Changes to a helical minibinder against a rhodanese domain

The target was a rhodanese domain-containing protein from Pseudomonadota. Its site consisted mostly of loops, including the C-terminal tail, with a few helical residues alongside.

Target sequence: MRKTLLVLLILSFVIVNTSRADDLAPESVKGARTISTETAKLFFNKGYLFIDVRGLEDYSVGHIPGAYHLSVRCDFDEQKLSAILNKAQPAVIYCNGSSCLGSSIAIKKAIEWGWTNIFYYREGITDWKQKSYPVFALEP

Starting binder, 84 residues: MEEIKEIIVEILKTFEEIYQKIMEILRKMVLELEARLAADPGDSEDRRELEELRKIKERHQEIFVEQHKRLVKIFRRALRRADD

This is the structural model for those sequences.
């Protein structure tokens, strides 16, 4: 009885952990290059264009300096992307981090529309902040 | 007080928007030179100009981040003193 209950508790724990793994952002997106936070910082220092695909509320509280805001739900369409980014121009697309699907969804759209030089910053602004890199807000 | 906060928000927003526009111009100029050099790789004048534009772009990003930090510190202090 005690051994059977322990096995059931262990199985429940494993099932719970695996179900959360199913919600994680993909490790890669076909047609884009996945980059680390260190590479994202290097590209930031070089003045690459960054695109924040989160909601306006998240952008307003804190975003990577100079990032354009194009919400994947509301604002991320081919015309708006063309207005700020040529199809061969390098750009970094990010959202909150590895639990956020928004950046991979936006990148898939950009690749389908013909963008060829997109960097997938999967770890996103959560890891950027954890590294103490610069963050802007719309309010002081 | 509320009006002062709104003015500060507008200044910071405008400061970033101006930076974004300047960087768009610099990125476009870099892309145009890169395309010319792809068509004529031996053009040493275009190569030097491209290197200089890249340095200008990187320096503008560095200055923008630093100046924004300074402005925010000044504005936060002013707002705290107004609340006293």
């Amino acid at each position: 009885m005690r051994k059977t209950l322990l096995v059931l508790l262990i199985l429940s724990f494993v099932i719970v952990n695996t179900s959360r793994a199913d919600d994680l952002a993909p490790e890669s997106v076909k047609g884009a290059r996945t980059i680390s936070t260190e590479t994202a910082k290097l590209f930031f220092n070089k003045g690459y264009l960054f695109i924040d695909v989160r909601g306006l509320e998240d952008y307003s509280v804190g975003h990577i300096p100079g990032a354009y805001h194009l919400s994947v739900r509301c604002d991320f369409d081919e015309q708006k992307l063309s207005a700020i980014l040529n199809k061969a121009q390098p750009a970094v697309i990010y959202c909150n981090g590895s639990s956020c699907l928004g950046s991979s969804i936006a990148i898939k759209k950009a690749i389908e529309w013909g963008w060829t030089n997109i960097f997938y910053y999967r770890e996103g602004i959560t890891d950027w902040k954890q590294k103490s890199y610069p963050v802007f807000a719309l309010e002081p | 007080m509320e009006e002062i906060k709104e003015i500060i928000v507008e200044i910071l927003k405008t400061f970033e928007e101006i930076y974004q526009k300047i960087m768009e111009i610099l990125r476009k100029m870099v892309l145009e030179l890169e395309a010319r050099l792809a068509a004529d790789p031996g053009d040493s004048e275009d190569r030097r100009e491209l290197e200089e534009l890249r340095k200008i772009k990187e320096r503008h990003q560095e200055i923008f981040v630093e100046q924004h930090k300074r402005l925010v510190k000044i504005f936060r202090r002013a707002l705290r003193r107004a609340d006293d």

All structures and outcomes here came from prediction, and no affinity was measured. Each variant was built on the best design so far, the parent. Changed residues belong to the binder, and their contact partners to the target.

Arg27Lys changed a helix 1 residue that hydrogen-bonded to the target's Gly47 backbone and lay against Leu49. In its presence, predicted binding was greatly diminished. The lysine touched Gln89 instead, probably lacking the reach and hydrogen-bonding geometry to hold arginine's place. The parent was kept.

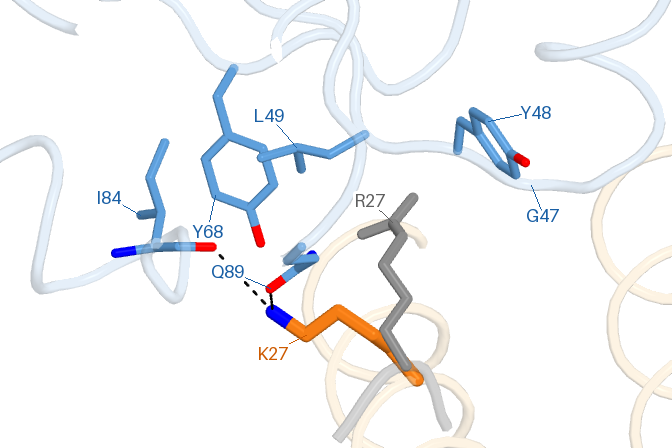
Arg27Lys near Gly47, Leu49 and Gln89, with the old side chain gray, the new one orange and target residues blue. Throughout, dashed lines are the polar contacts of just the one model drawn; the text goes by what most predictions agree on, which may be fewer bonds.

Ile4Leu, Glu24Ala and Lys57Met came together. Ile4 had no steady contact, Glu24 grazed target Tyr68, and Lys57, on helix 2, hydrogen-bonded to the Lys46 backbone. The predicted consequence was strengthened binding. Leu4 and Ala24 made no steady contact, while Met57 rested on Gly47. Removing a positive charge beside the target's Lys46 may have helped, though no change was isolated. This variant became the parent.

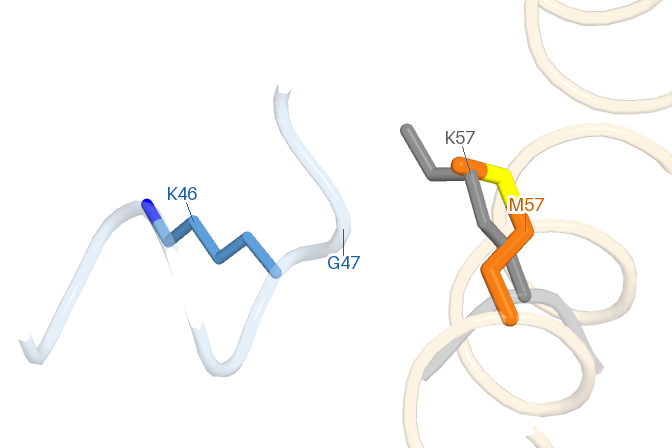
Lys57Met beside target Lys46 and Gly47.

Ile8Gln, Glu16Ser and His68Met altered both helices. Ile8 touched Pro140, Glu16 hydrogen-bonded to His63 and the Gly66 backbone, and His68 lay on Phe136. Modelled binding deteriorated sharply versus the parent. Met68 still met Phe136, but Gln8 only brushed Pro140, and Ser16 only Leu138. Serine was plausibly too short to replace glutamate's hydrogen bonds.

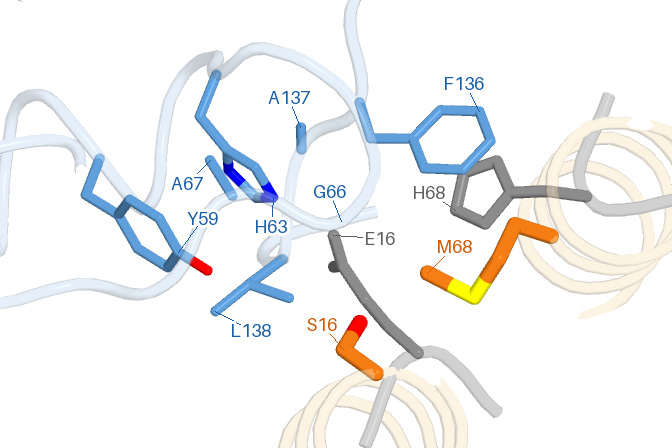
Glu16Ser and His68Met with target His63, Gly66, Phe136 and Leu138.

Glu58Ser shortened a helix 2 residue that skimmed Asn45 and Lys46. Predicted binding stayed put. The serine hydrogen-bonded to the Asn45 backbone, perhaps at a spot too exposed to water to gain much. The change was not kept.

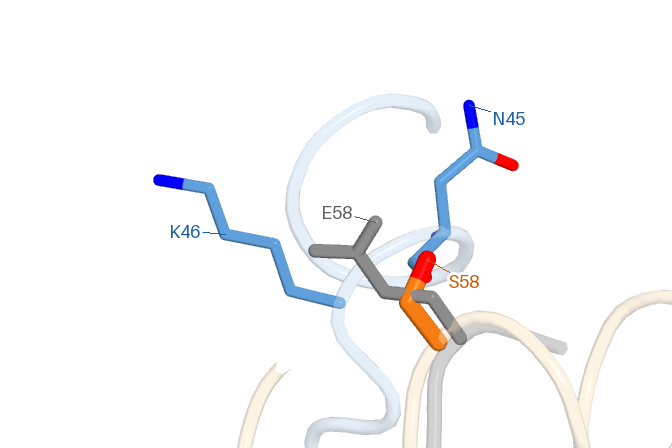
Glu58Ser next to target Asn45 and Lys46.

Tyr19Leu, Arg27Met and Leu31Glu replaced helix 1 residues touching Gly66, Gly47 with Leu49, and Asn86, respectively. With these in place, the binder roughly matched the parent in prediction. Leu19 met Phe136, Met27 met Tyr48, and Glu31 grazed Gln89 and Pro90. The arginine's hydrogen bond was thus dispensable here, possibly offset by new nonpolar packing. The parent remained.

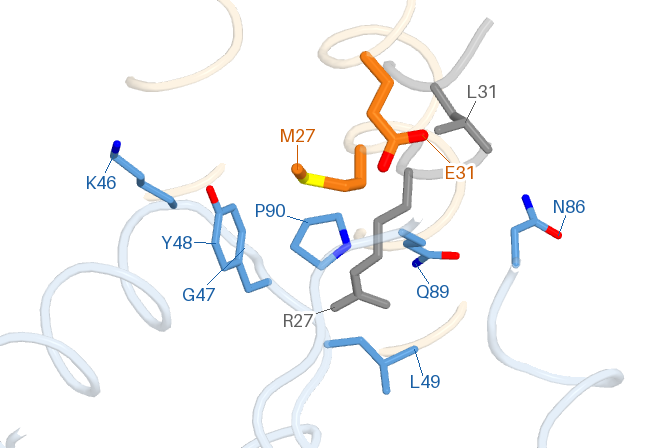
Arg27Met and Leu31Glu near target Gly47, Tyr48, Asn86 and Gln89.

Glu16Met, Arg27His and Phe64Arg changed both residues that hydrogen-bonded to the Gly66 and Gly47 backbones, plus a helix 2 ring lying on target Pro65 and Phe136. This variant's predicted binding fell far below the parent's. It could not be placed reliably on the target. Lost hydrogen bonds or a charge on the nonpolar patch could each have been responsible.

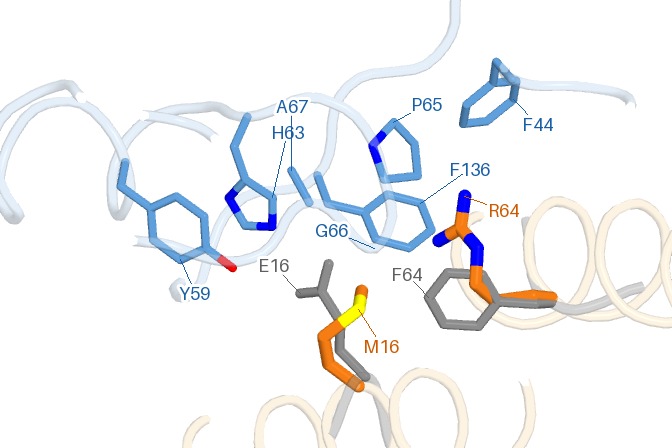
Glu16Met and Phe64Arg, overlaid on the parent's pose, with target His63, Pro65 and Phe136.

Leu31Ile changed the branching of a side chain touching Asn86. In its presence, modelled binding appeared unaffected. Isoleucine leaned on Gln89 instead, apparently an even trade, and leucine was retained.

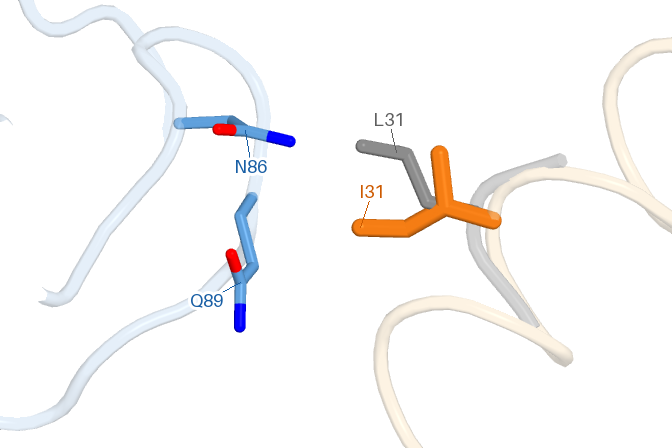
Leu31Ile beside target Asn86 and Gln89.

Glu16Leu, Met23Tyr and His68Tyr replaced the partners of His63, Gly47 and Phe136, respectively. The computed consequence was greatly weakened binding. The binder sat differently, with Leu16 on Tyr59, Tyr23 on Gly66, and its own Tyr68 touching Leu138 and hydrogen-bonding to Ser60. Bulkier rings and the missing glutamate may have disfavored the original fit.

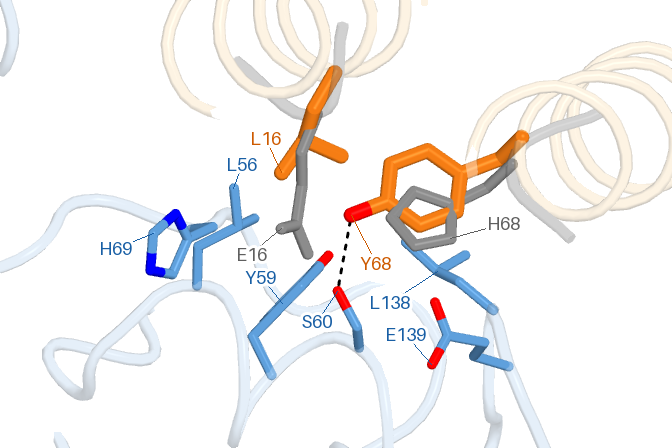
Glu16Leu and His68Tyr near target Tyr59, Ser60 and Leu138, with the parent overlaid on the variant's pose.

Lys5Asp, Glu16Met and Val72Phe altered a salt bridge to Glu139, the hydrogen bonds to His63 and Gly66, and a contact with Pro140. Predicted binding deteriorated severely. The binder shifted, and none of the new residues held a steady contact. Aspartate could have repelled Glu139, and methionine could not replace glutamate's polar bonds.

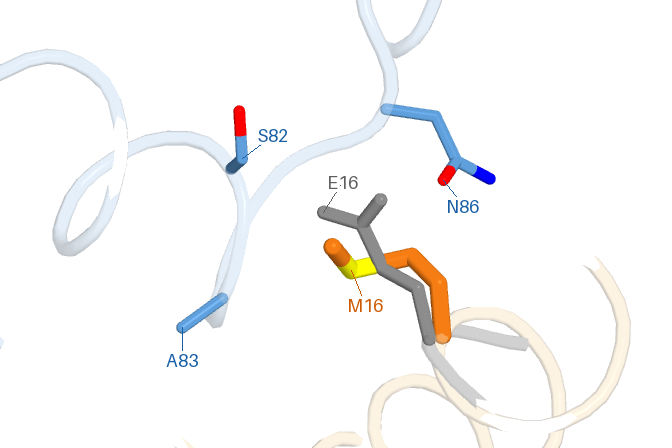
Glu16Met with target Ser82, Ala83 and Asn86, the parent overlaid on the variant's pose.

Lys5Leu, Phe64Ser and Val65Asn changed the partner of Glu139 and the helix 2 pair covering target Phe44, Pro65, Pro134 and Phe136. Expected binding went far down. No dependable placement emerged, likely because small polar side chains covered this hydrophobic surface poorly, although the salt bridge was also removed.

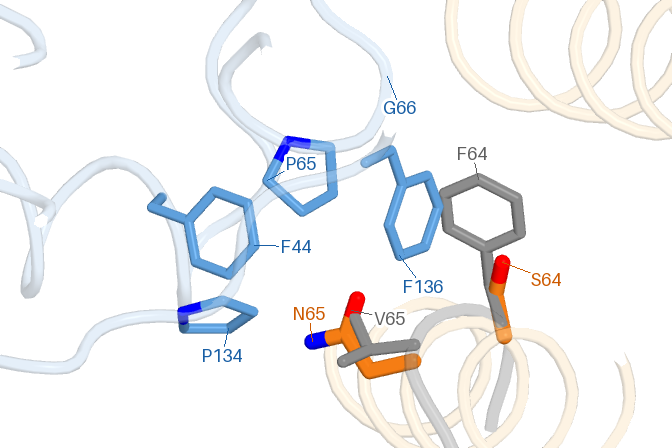
Phe64Ser and Val65Asn, overlaid on the parent's pose, with target Phe44, Pro65, Pro134 and Phe136.

His68Met, on its own, replaced the histidine lying on Phe136. With it in place, the binder outperformed the parent in prediction. Methionine reached target Pro65 and Val135 as well as Phe136, suggesting that a flexible nonpolar chain filled this patch better. Binder Leu12 and Glu16 also gained contact with Phe136, while Lys5 lost its salt bridge. The earlier loss alongside Ile8Gln and Glu16Ser therefore probably came from those companions. This variant became the parent.

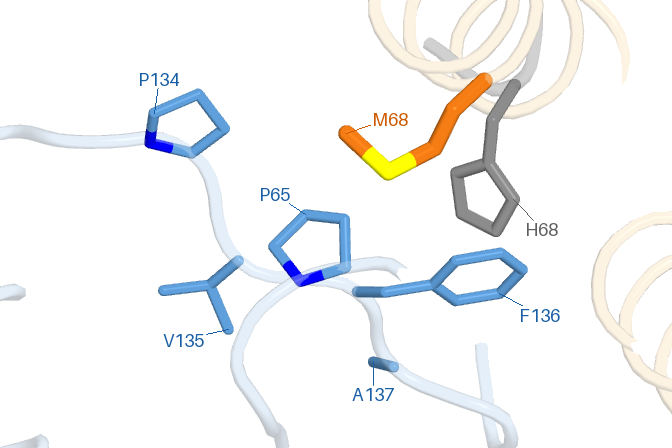
His68Met against target Pro65, Val135 and Phe136.

Leu12Asp, Leu31Pro and Gln61Glu changed residues touching Phe136, Asn86 with Ala88, and Phe44, respectively. This variant's modelled binding badly underperformed the parent's. Its position on the target was uncertain. Charges beside aromatic rings, or proline within helix 1, were possible causes.

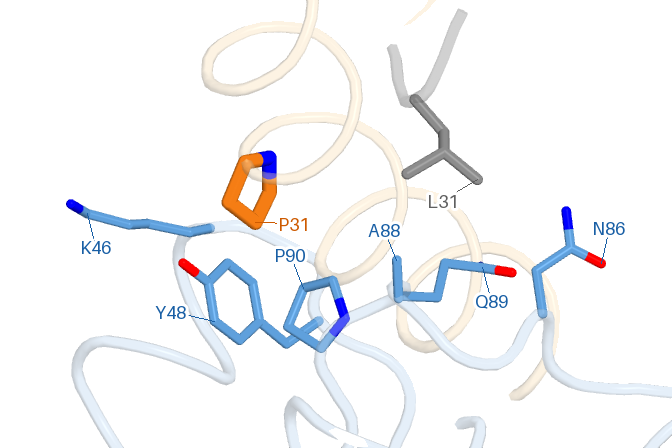
Leu31Pro, overlaid on the parent's pose, near target Asn86, Ala88 and Gln89.

Ile8Leu, Gln20Leu and Arg27Lys all fell on helix 1. Ile8 touched Pro140, Gln20 hydrogen-bonded to the Gly66 and Ala67 backbones, and Arg27 to that of Gly47. In their presence, predicted binding was much diminished. No convincing arrangement was found. Arg27Lys had already been costly alone, and leucine could not supply glutamine's hydrogen bonds.

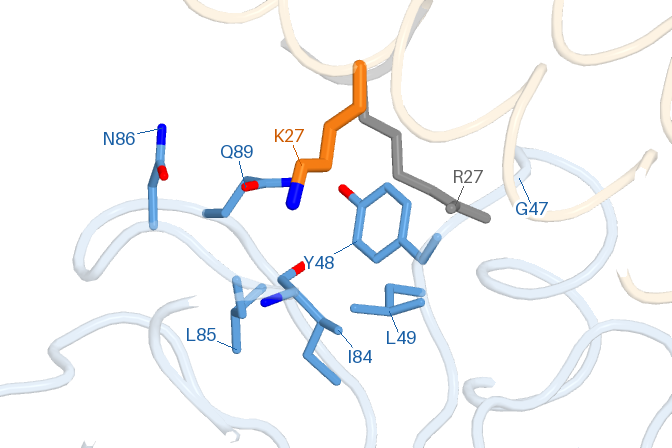
Arg27Lys, overlaid on the parent's pose, near target Gly47, Leu49 and Gln89.

Leu12Phe enlarged a helix 1 side chain resting on Phe136. The predicted consequence was much weaker binding. The ring left Phe136 and only brushed Leu138, and binder Leu79 lost Pro140. Phenylalanine was probably too bulky to fit beside the target's tail.

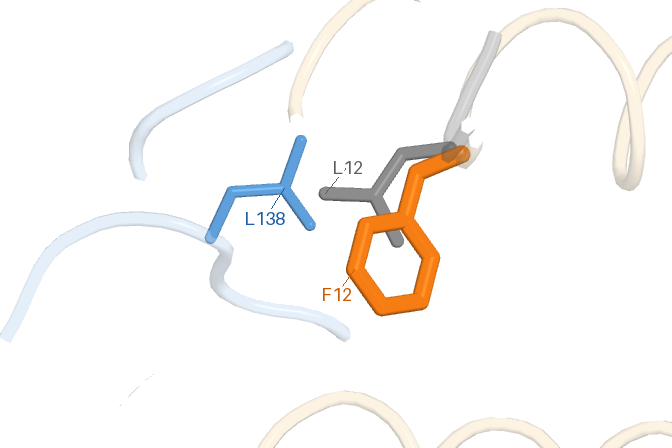
Leu12Phe near target Leu138, with the parent overlaid on the variant's pose.

Gln20Trp replaced the residue that hydrogen-bonded to the Gly66 and Ala67 backbones and touched target Tyr68. Computed binding deteriorated steeply. The complex could not be modelled with confidence. Tryptophan, like leucine, lacks the amide that seemed to suit this exposed backbone, and it may also have crowded the loop.

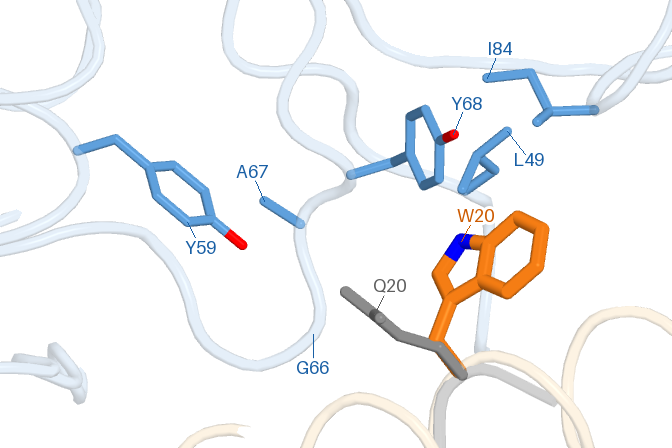
Gln20Trp with target Gly66, Ala67 and Tyr68.

Leu12Glu, Ala24Phe and Glu58Asp changed residues that lay on Phe136, grazed target Tyr68 and touched Lys46, respectively. Predicted binding went down sharply. The binder had no reliable placement. As with aspartate, a charge at position 12 may have suited the nonpolar tail poorly, though the other changes could have contributed.

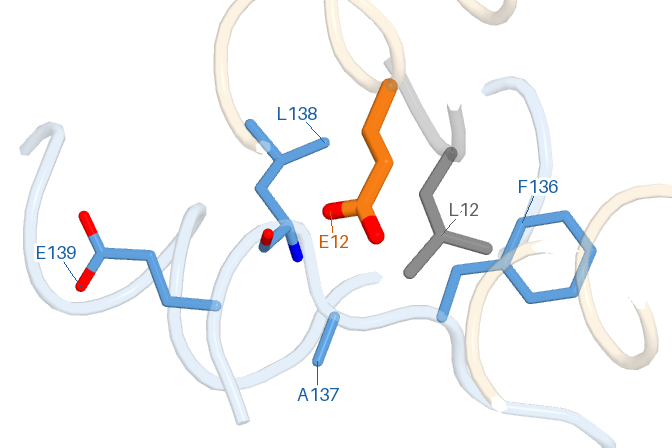
Leu12Glu near target Phe136, Leu138 and Glu139.

Tyr19Pro, Leu31Phe and Lys69Gln came together. Tyr19 touched Gly66, Leu31 touched Asn86 and Ala88, and Lys69 had no steady partner. With these in place, the binder was predicted to outperform the parent. Phe31 spanned Asn86, Ala88 and Gln89, Gln69 grazed Pro134, and Pro19 made no steady contact. Elsewhere, binder Ile8 and Leu12 gained Leu138, and Gln61 hydrogen-bonded to the Phe44 backbone. The broader ring may have helped, but no change was isolated, and the contacts did not explain why a mid-helix proline was tolerated. All three changes were kept.

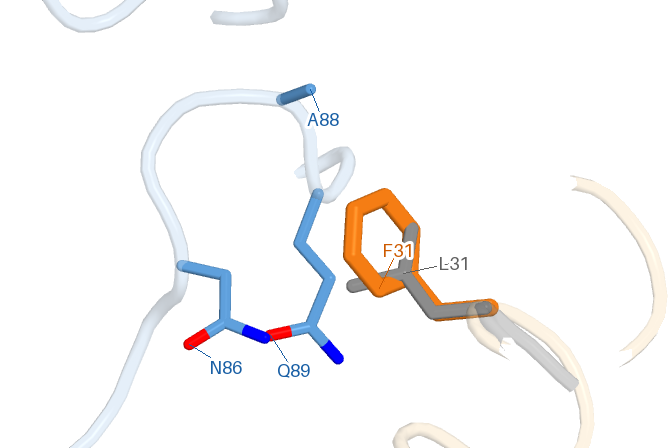
Leu31Phe against target Asn86, Ala88 and Gln89.

That variant was the best overall, with a confidently modelled interface and far better predicted binding than the start. It carried Ile4Leu, Tyr19Pro, Glu24Ala, Leu31Phe, Lys57Met, His68Met and Lys69Gln.

Final sequence: MEELKEIIVEILKTFEEIPQKIMAILRKMVFELEARLAADPGDSEDRRELEELRKIMERHQEIFVEQMQRLVKIFRRALRRADD

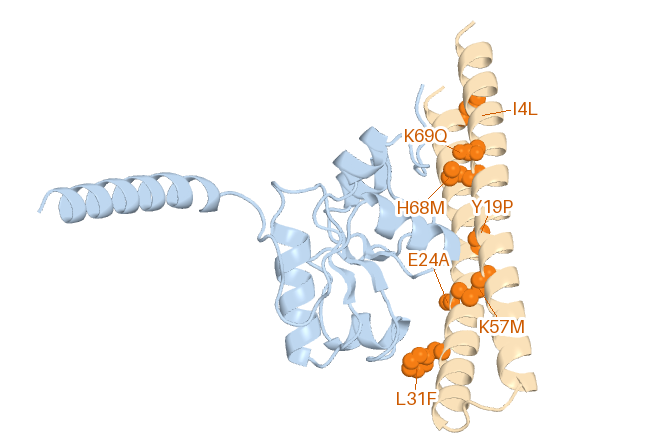
The final complex, with the target pale blue, the binder pale orange and side chains differing from the start as orange spheres.

The predictions favored nonpolar cover over the target's Phe44, Pro65 and Pro134 to Leu138, supplied by binder Leu12, Phe15, Phe64, Val65 and Met68. Position 12 preferred leucine to phenylalanine, and position 68 preferred methionine to histidine. Met57 and Phe31 suited the edges, though each arrived with other changes.

They also favored polar side chains able to reach the target's exposed backbone: binder Glu16 to Gly66 and the His63 side chain, Gln20 to Gly66 and Ala67, and Arg27 to Gly47, with Gln61 and Arg76 bonding to Phe44 and Ala137. Every variant lacking Glu16 fared far worse, though each carried other changes. Position 27 accepted methionine in one combination, and positions 19, 31 and 58 allowed some variety. The clearest changes to avoid were lysine at 27, tryptophan at 20 and phenylalanine at 12, followed, on evidence from combined changes, by charged or small polar residues facing the hydrophobic patch.